The target is a 4,5-dioxygenase from Pseudomonadota: MIPADPARRSGESPAVESWHAHVYFDAATRDAAWALRERIVATFGAAMQMGRFHERPVGPHPRWSYQVAFKPEEFARIATWLALHHDGLDVFLHPNTGDALTDHRDRAIWIGRSHVLDLAVLGG

The starting binder is an antibody Fv: VH: QVQLVQSGAEVKKPGASVKVSCKASGYTFTNYYINWMRQAPGQGLEWMGWIDPFTASTKYADKFQGRVTFTLDTSISTAYMELSRLRSDDTAVYYCARYDHEEYLIDYWGQGTLVTVSS VL: DVVMTQSPLSLPVTLGQPASISCRSSQSLLLLNGDYLLHWYLQKPGQSPQLLIYKMSNRASGVPDRFSGSGSGTDFTLKISRVEAEDVGVYYCMQNFRGPHTFGQGTKLEIK

Modelled complex:
Amino acid sequence: MIPADPARRSGESPAVESWHAHVYFDAATRDAAWALRERIVATFGAAMQMGRFHERPVGPHPRWSYQVAFKPEEFARIATWLALHHDGLDVFLHPNTGDALTDHRDRAIWIGRSHVLDLAVLGG
Amino acid sequence: QVQLVQSGAEVKKPGASVKVSCKASGYTFTNYYINWMRQAPGQGLEWMGWIDPFTASTKYADKFQGRVTFTLDTSISTAYMELSRLRSDDTAVYYCARYDHEEYLIDYWGQGTLVTVSS
Amino acid sequence: DVVMTQSPLSLPVTLGQPASISCRSSQSLLLLNGDYLLHWYLQKPGQSPQLLIYKMSNRASGVPDRFSGSGSGTDFTLKISRVEAEDVGVYYCMQNFRGPHTFGQGTKLEIK
Repeated sequence: MIPADPARRSGESPAVESWHAHVYFDAATRDAAWALRERIVATFGAAMQMGRFHERPVGPHPRWSYQVAFKPEEFARIATWLALHHDGLDVFLHPNTGDALTDHRDRAIWIGRSHVLDLAVLGG
Repeated sequence: QVQLVQSGAEVKKPGASVKVSCKASGYTFTNYYINWMRQAPGQGLEWMGWIDPFTASTKYADKFQGRVTFTLDTSISTAYMELSRLRSDDTAVYYCARYDHEEYLIDYWGQGTLVTVSS
Repeated sequence: DVVMTQSPLSLPVTLGQPASISCRSSQSLLLLNGDYLLHWYLQKPGQSPQLLIYKMSNRASGVPDRFSGSGSGTDFTLKISRVEAEDVGVYYCMQNFRGPHTFGQGTKLEIK
């Protein structure tokens, strides 16, 4: 059963306050992931917030990762760039609407292969 | 040298509003969320919610939804918590704290702001 | 809501002796990556809380090695191997696995 979204019940879509893109990697792809991270920073600068380079799974993410946070007006530019330049790394994009579980479970966008998330931490 | 410095104590009447400020220094303000907690006299700690200074997105604990508003002034690295329709049981010390949302960790707390609500 | 239950609520200890504080959660706090989202804070008299132990067993920067955290399942323990005068205060466990984030009731440690 899909949880009720108050905006959906009212006929109104929830506002997207921001987006996160998570670049997934592992020990074998670490150097490629770091190189891509540097290109994202060089390309977008202050248009996004670059998270830390996690050499272990953190939060709901089943792989090593880093987060790129950005505002909705940047989505077209950043998502397009990632689709063209992800260098074979898998990228998980989700909106932030105030409902983290729905945002990660039902509103995911994957560049490359998808992965199974640890959704239990998102129930709150 | 991370510091969160809060505004001074307030005395309010029931029905009024209060706005507490939290000025951050020693780190990049937009890289960490700000959490708000409170502690009634002689009681434990209670989480009120968080705000992301990069996007201004918020999460409020259900108990406070509709009465609390978190806002920001990023030009001075400051977060605000406004609580409306105050009741006597809102008397508490209110804390801001830095929240590492990537590691799920609250690490540094402000000094606290006593809000007293009395008739 | 996740209920965090601490014991004891009052802990008088002789200076130099060990102390142990228990915290139990009403549900699992374990991520699939092996982290427990269970943290310990110390609130010294007249001060705000300060982070002591994070993710069950990791000492925060500047915390002496006489403090350690452990646990399994829903049961967690904070240990102080040798209590010093500066350790006086109220100890809180806290979870942020599930919203609302919740704290234990606190354990007041005093030197007798």

Binder residues are marked HC (heavy chain) or LC (light chain), and unmarked residues are the target's. Numbering is sequential along each chain. All structures and effects on binding are computed, not measured.

The site is mostly loops, with some strand and helix. HC CDR2 lies against Glu17, Ser18, Met48, Gln49 and Ala69, while HC CDR1 hydrogen-bonds to Gln49. The acidic HC CDR3 faces Arg52, His54 and Arg56. The light chain reaches Arg56 and Pro57 and covers the stretch from Asp118 to Gly124. The starting Fv is our first baseline, and substitutions carry forward only when a design replaces the baseline.

The first design, HC Thr55Val, is expected to help and becomes the baseline. Threonine at this CDR2 position rests against Ser18. Valine keeps that contact and also reaches Lys71, although HC Phe54 loses touch with Met48. Exchanging a hydroxyl for a methyl preserves the branched shape, and the less polar surface probably suits the hydrocarbon part of the lysine.

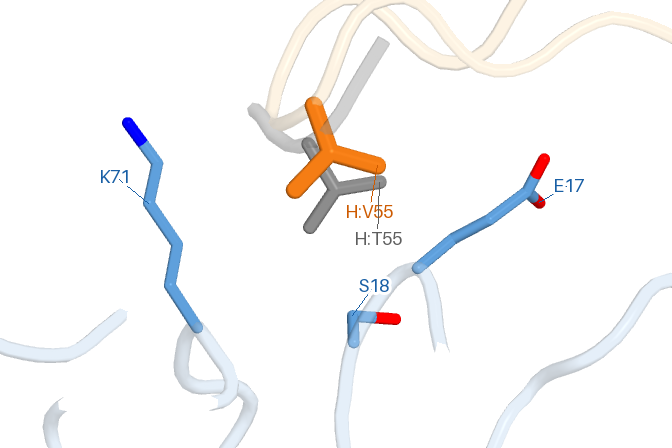
HC Thr55Val beside Glu17, Ser18 and Lys71, with the old side chain gray, the new one orange and target residues blue. Throughout, dashed lines are the polar contacts of just the one model drawn; some don't hold up in repeat predictions, and the text doesn't count them.

HC Phe54Tyr/Val55Thr comes out far behind in the prediction. In the baseline, HC Phe54 lies against Gln49, Ala69 and Phe70, with HC Val55 on Ser18 and Lys71. The variant cannot be placed reliably, so its contacts are unknown. Both substitutions add a hydroxyl, which may be costly to bury without a partner.

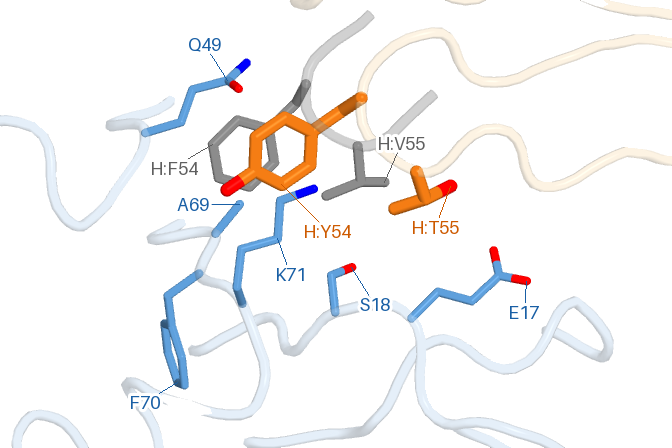
HC Phe54Tyr/Val55Thr with Ser18, Gln49, Ala69, Phe70 and Lys71.

HC Glu102Arg/LC Arg98Lys is predicted to be very harmful. HC Glu102, in CDR3, forms a salt bridge with Arg52 and hydrogen-bonds to both the Arg52 backbone and His54. LC Arg98, in the other CDR3, bonds to the Ala120 backbone and lies along Gly123 and Gly124. No dependable arrangement emerges for the variant. Repulsion between the new arginine and Arg52 is plausible, but the lysine may contribute too.

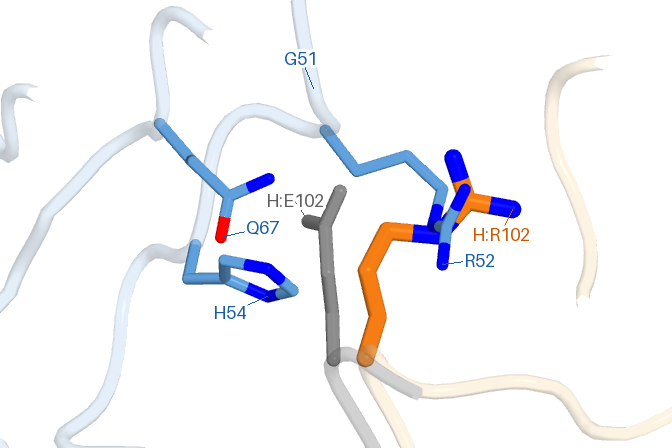
HC Glu102Arg, laid onto the earlier design's pose, near Gly51, Arg52, His54 and Gln67.

On its own, HC Asp100Tyr is expected to hurt badly. The CDR3 aspartate forms a salt bridge with Arg52, whereas tyrosine leans on that arginine and hydrogen-bonds to His54. HC Tyr32 gains a bond to Arg52, but HC Glu102 loses its hold there, salt bridge included, and picks up Gln67. New neutral contacts apparently cannot replace the charge pairing around this arginine.

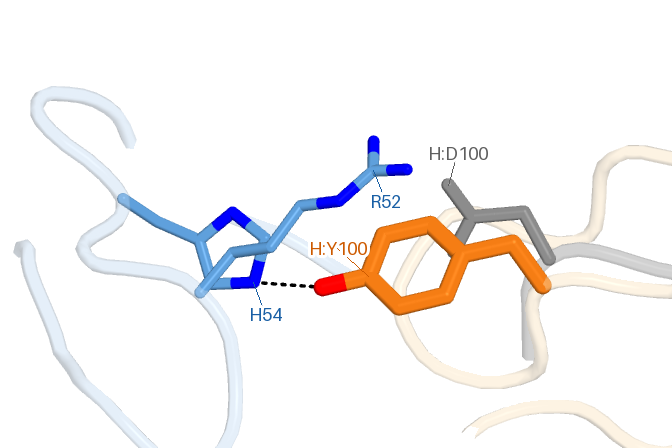
HC Asp100Tyr with Arg52 and His54.

The prediction puts HC Asp100Glu/HC Glu102Gln/LC Leu31His far behind. One acidic partner of Arg52 grows longer and the other loses its charge, while the CDR1 leucine that covers Gly59 and Val121 becomes more polar. Any of these could matter, and the modelled complex is too uncertain to show what replaces the old contacts.

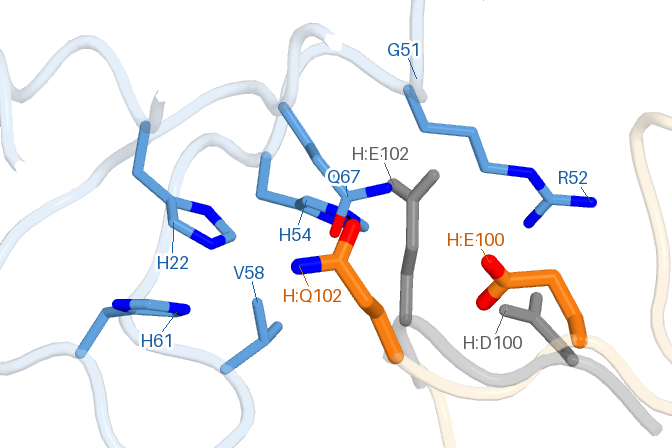
HC Asp100Glu/Glu102Gln among target residues including Gly51, Arg52, His54 and Gln67.

LC Leu31Tyr/Asp35Tyr/Phe97Met is predicted to do substantial harm. LC Tyr31 still covers Gly59 and Val121 and adds Asp118. However, LC Tyr35 gives up the aspartate's salt bridge to Arg56, and LC Met97 only grazes Ala120 and Val121, where the CDR3 phenylalanine sits snugly. Hydrogen bonds to the Pro57 and Ala120 backbones also disappear, suggesting a generally looser light-chain fit.

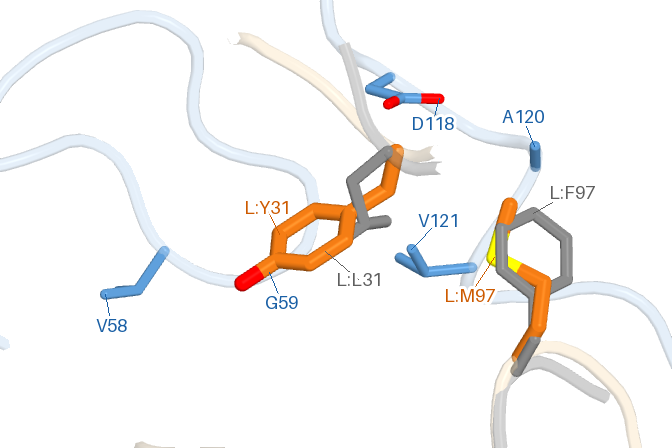
LC Leu31Tyr/Phe97Met near Gly59, Asp118, Ala120 and Val121.

LC Asp35Ser alone falls far behind in the prediction. The salt bridge from CDR1 to Arg56 goes, and serine finds no lasting partner. Farther away, HC Val55 leaves Ser18 and Lys71, and LC Phe97 leaves Val121. An acid facing Arg56 may therefore help seat the whole Fv.

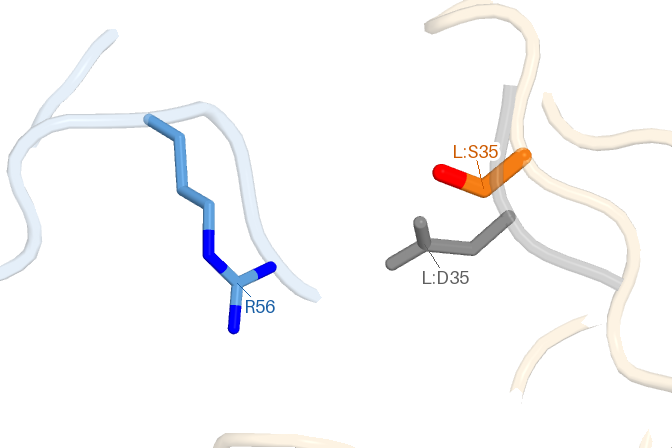
LC Asp35Ser with Arg56.

HC Asn31Asp/Tyr32Asp/Ser57Thr is expected to hurt greatly. In the baseline's CDR1, HC Asn31 brushes Gln49 and Arg52 while HC Tyr32 rests on Arg52; in CDR2, HC Ser57 meets Glu17. The variant has no trustworthy placement, so the cause stays open. Adding acids near an arginine is evidently no guarantee of improvement, perhaps because the aromatic packing matters as well.

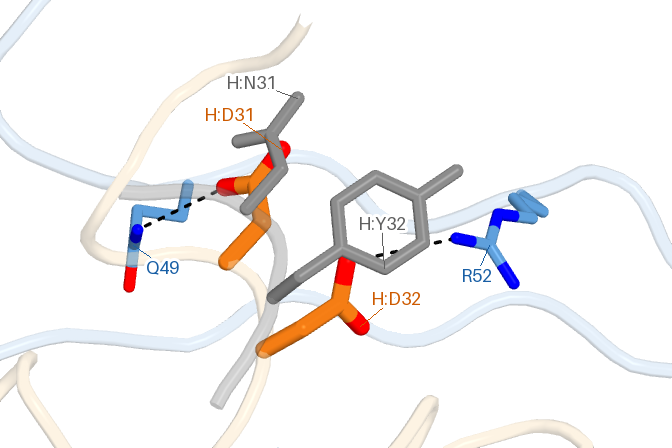
HC Asn31Asp/Tyr32Asp beside Gln49 and Arg52.

For HC Tyr32Ser/HC Glu102Asp/LC Arg98Asn, the predicted harm is large. The design removes the ring against Arg52, shortens the acid that spans Arg52 and His54, and shortens the side chain along Gly123 and Gly124. Its own contacts cannot be assigned. Aspartate may keep glutamate's charge without having the necessary reach, though this design does not isolate that effect.

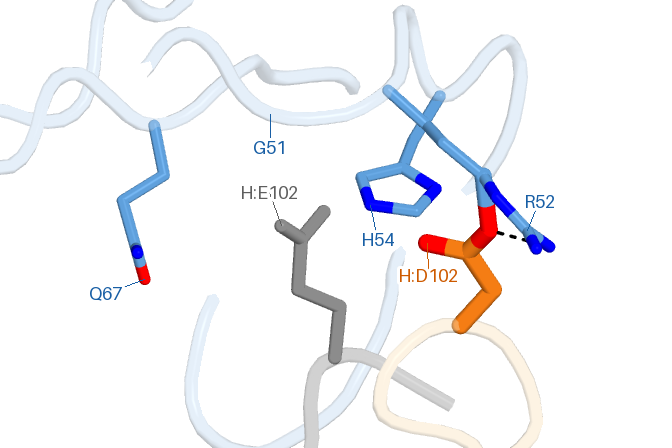
HC Glu102Asp with Gly51, Arg52, His54 and Gln67.

HC Asn31Gly/LC Tyr36Asn comes out ahead in the prediction, and both substitutions join the baseline. Where asparagine only skims Gln49 and Arg52, HC Gly31 hydrogen-bonds to Arg52 through its backbone, and HC Thr30 gains a bond to Gln49. Glycine may let the loop settle closer. LC position 36, in CDR1, has no persistent target contact before or after, but an indirect contribution remains possible.

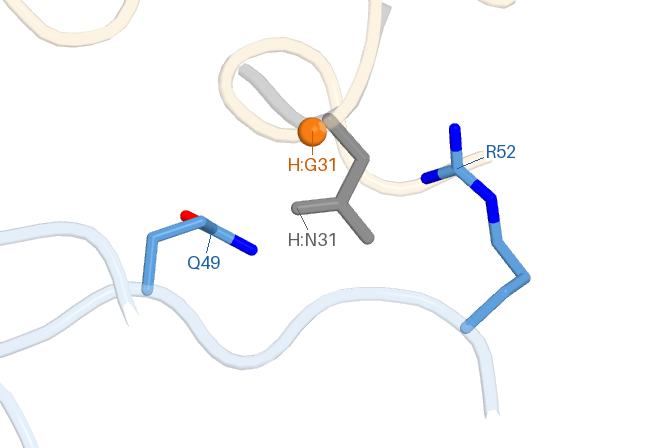
HC Asn31Gly beside Gln49 and Arg52.

LC Leu31Thr is predicted to be strongly harmful. Leucine spans Gly59 and Val121, whereas threonine reaches only Val121. Nearby, LC Asn33 trades its bond to the Pro57 backbone for bonds to the Gly59 and His61 backbones, and HC Val55 shifts from Ser18 to Glu17. The longer nonpolar side chain seems to fill this space better and keep its loop in register.

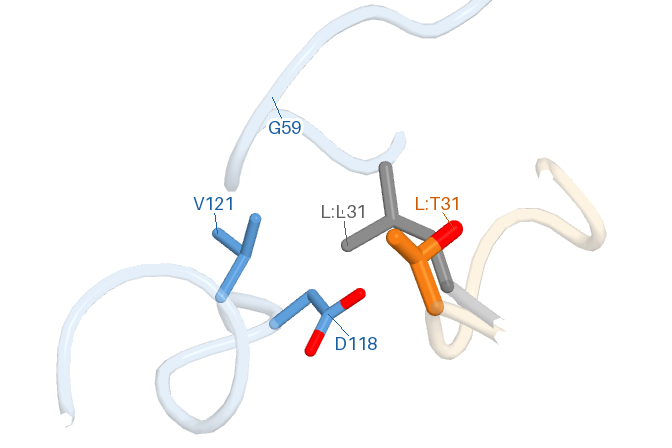
LC Leu31Thr with Gly59, Asp118 and Val121.

HC Phe54Trp/Glu102Ser lands far behind the baseline in the prediction. HC Phe54 now nestles among Met48, Gln49, Ala69, Phe70 and Lys71, where tryptophan may be too bulky. Serine, meanwhile, cannot reproduce the glutamate's salt bridge to Arg52. Both explanations are inferences, since the variant's position on the target is unresolved.

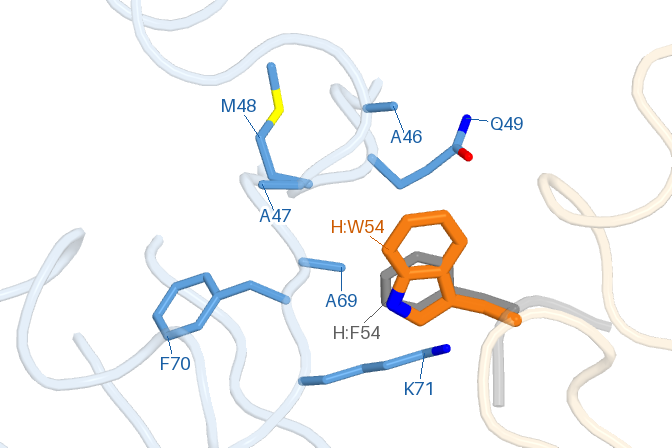
HC Phe54Trp among target residues including Met48, Gln49, Ala69, Phe70 and Lys71.

HC Glu103Asp/HC Ile106Val/LC Gly99Gln is expected to help, and these CDR3 substitutions all carry forward. In the outgoing baseline HC Glu103 touches and hydrogen-bonds to His54, without the bridge to Arg56 that it has in the starting Fv. The shorter aspartate forms that bridge. HC position 106 makes no stable target contact either way, LC Gln99 drops glycine's faint contact with Gly124, and LC Arg98 also leaves Gly124. Better charge pairing is a reasonable explanation, but no single substitution can take the credit.

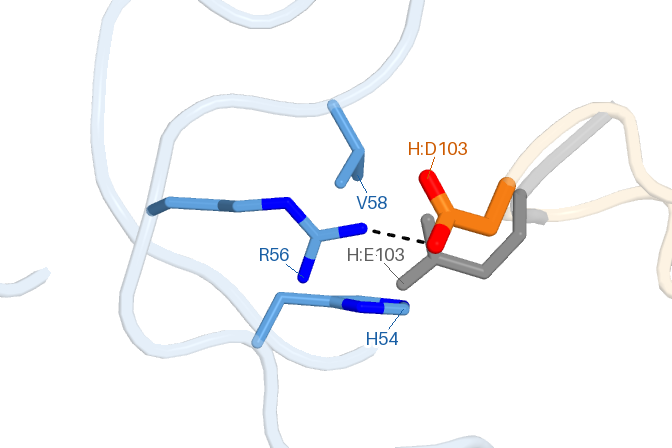
HC Glu103Asp with His54, Arg56 and Val58.

HC Thr30Gly/HC Glu102Ala/LC Arg98Asn is expected to hurt severely. In the baseline these positions engage Gln49, the Arg52 and His54 pair, and Ala120 and Gly123, respectively. The variant yields no reliable complex. Alanine offers neither charge nor side-chain hydrogen bonds, which is one likely cost among several.

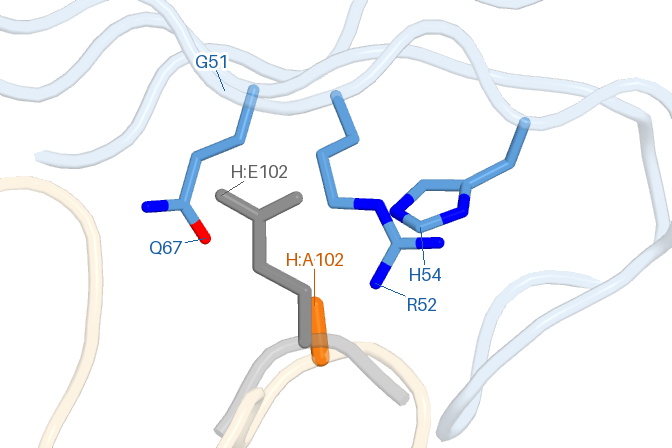
HC Glu102Ala near Gly51, Arg52, His54 and Gln67.

LC Leu31Asp/Arg98Pro comes out a long way behind in the prediction. Aspartate gives up leucine's packing on Gly59 and Val121 and brings a negative charge close to Asp118. Proline loses the bond to the Ala120 backbone and scarcely reaches Gly123. HC CDR2 also loses contact with Glu17, Ser18 and Met48. Repulsion and lost packing probably act together.

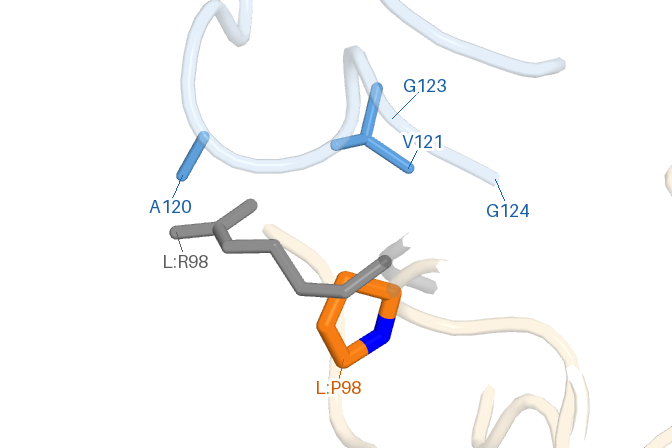
LC Arg98Pro with Ala120, Val121, Gly123 and Gly124.

HC Gly31Asp/HC Phe54Asp/LC Asn33Ile is predicted to be very harmful. It adds a side chain where glycine approaches Arg52, puts a charge in the phenyl ring's niche by Ala69 and Phe70, and removes the amide that bonds to the Pro57 backbone. Each looks chemically unfavorable, but the variant's placement is too doubtful to tell them apart.

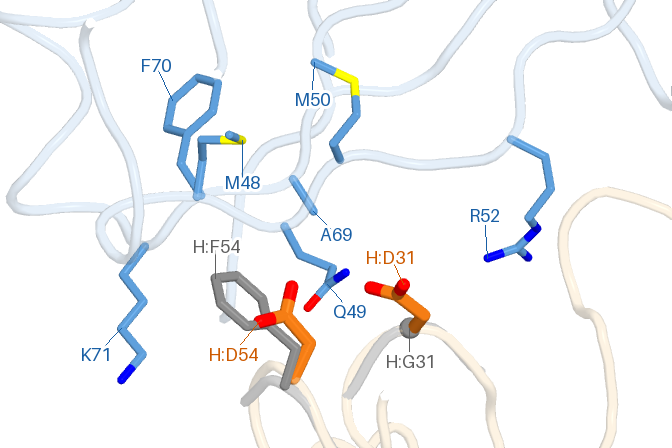
HC Gly31Asp/Phe54Asp, laid onto the earlier design's pose, near Met48, Gln49, Arg52, Ala69 and Phe70.

HC Val55Thr/His101Trp trails far behind in the prediction. It returns a hydroxyl to the position against Ser18 and Lys71 and enlarges a CDR3 histidine that only lightly meets Arg52 and Gln67. The new contacts are uncertain. Threonine already ranks below valine in the first comparison, and tryptophan may additionally crowd the acids on either side of it.

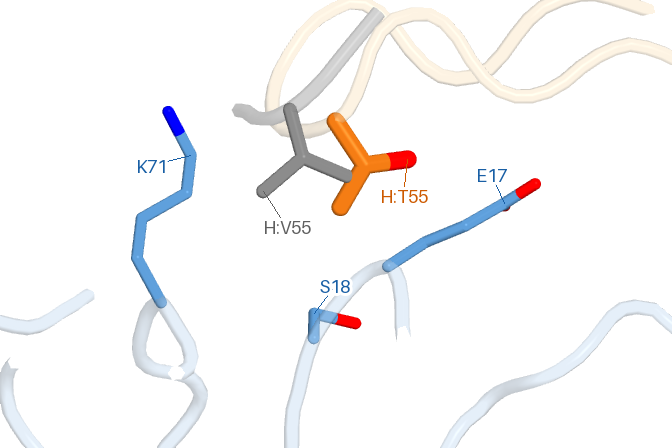
HC Val55Thr beside Glu17, Ser18 and Lys71.

The best design overall carries HC Asn31Gly/Thr55Val/Glu103Asp/Ile106Val and LC Tyr36Asn/Gly99Gln. It comes out far ahead of the start in the prediction, with a confidently modelled interface.

Its sequence is: VH: QVQLVQSGAEVKKPGASVKVSCKASGYTFTGYYINWMRQAPGQGLEWMGWIDPFVASTKYADKFQGRVTFTLDTSISTAYMELSRLRSDDTAVYYCARYDHEDYLVDYWGQGTLVTVSS VL: DVVMTQSPLSLPVTLGQPASISCRSSQSLLLLNGDNLLHWYLQKPGQSPQLLIYKMSNRASGVPDRFSGSGSGTDFTLKISRVEAEDVGVYYCMQNFRQPHTFGQGTKLEIK

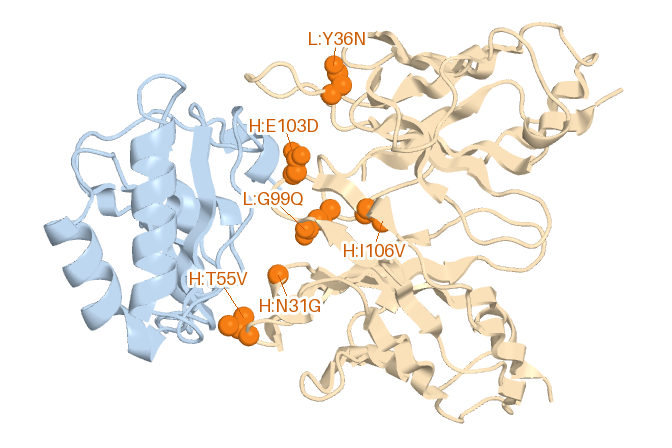
The whole final complex, with the target pale blue, the binder pale orange and side chains that differ from the start as orange spheres.

Against this target, the predictions favor precisely placed acids flanked by close packing. Arg52 is best served by HC Asp100 and HC Glu102, the latter also bonding to His54, with support from the HC Tyr32 ring and the HC Gly31 backbone. Arg56 also calls for an acid. LC Asp35 fills that role in the early baselines, where replacing it is costly, and HC Asp103 supplies the salt bridge in the final model.

On one flank, the predictions favor a plain phenyl ring at HC 54 and a small nonpolar valine at HC 55. On the other, they favor leucine at LC 31, which surrounds Val121 together with LC Phe97 and HC Tyr104, while LC Asn33 and LC Arg98 hydrogen-bond to the target's backbone. The clearest things to avoid are removing an acidic partner of Arg52 or Arg56 and putting a short polar residue at LC 31. Every design that replaces HC Phe54, HC Glu102 or LC Arg98 is also predicted to fare much worse, so these are best kept, although each is changed only alongside other substitutions.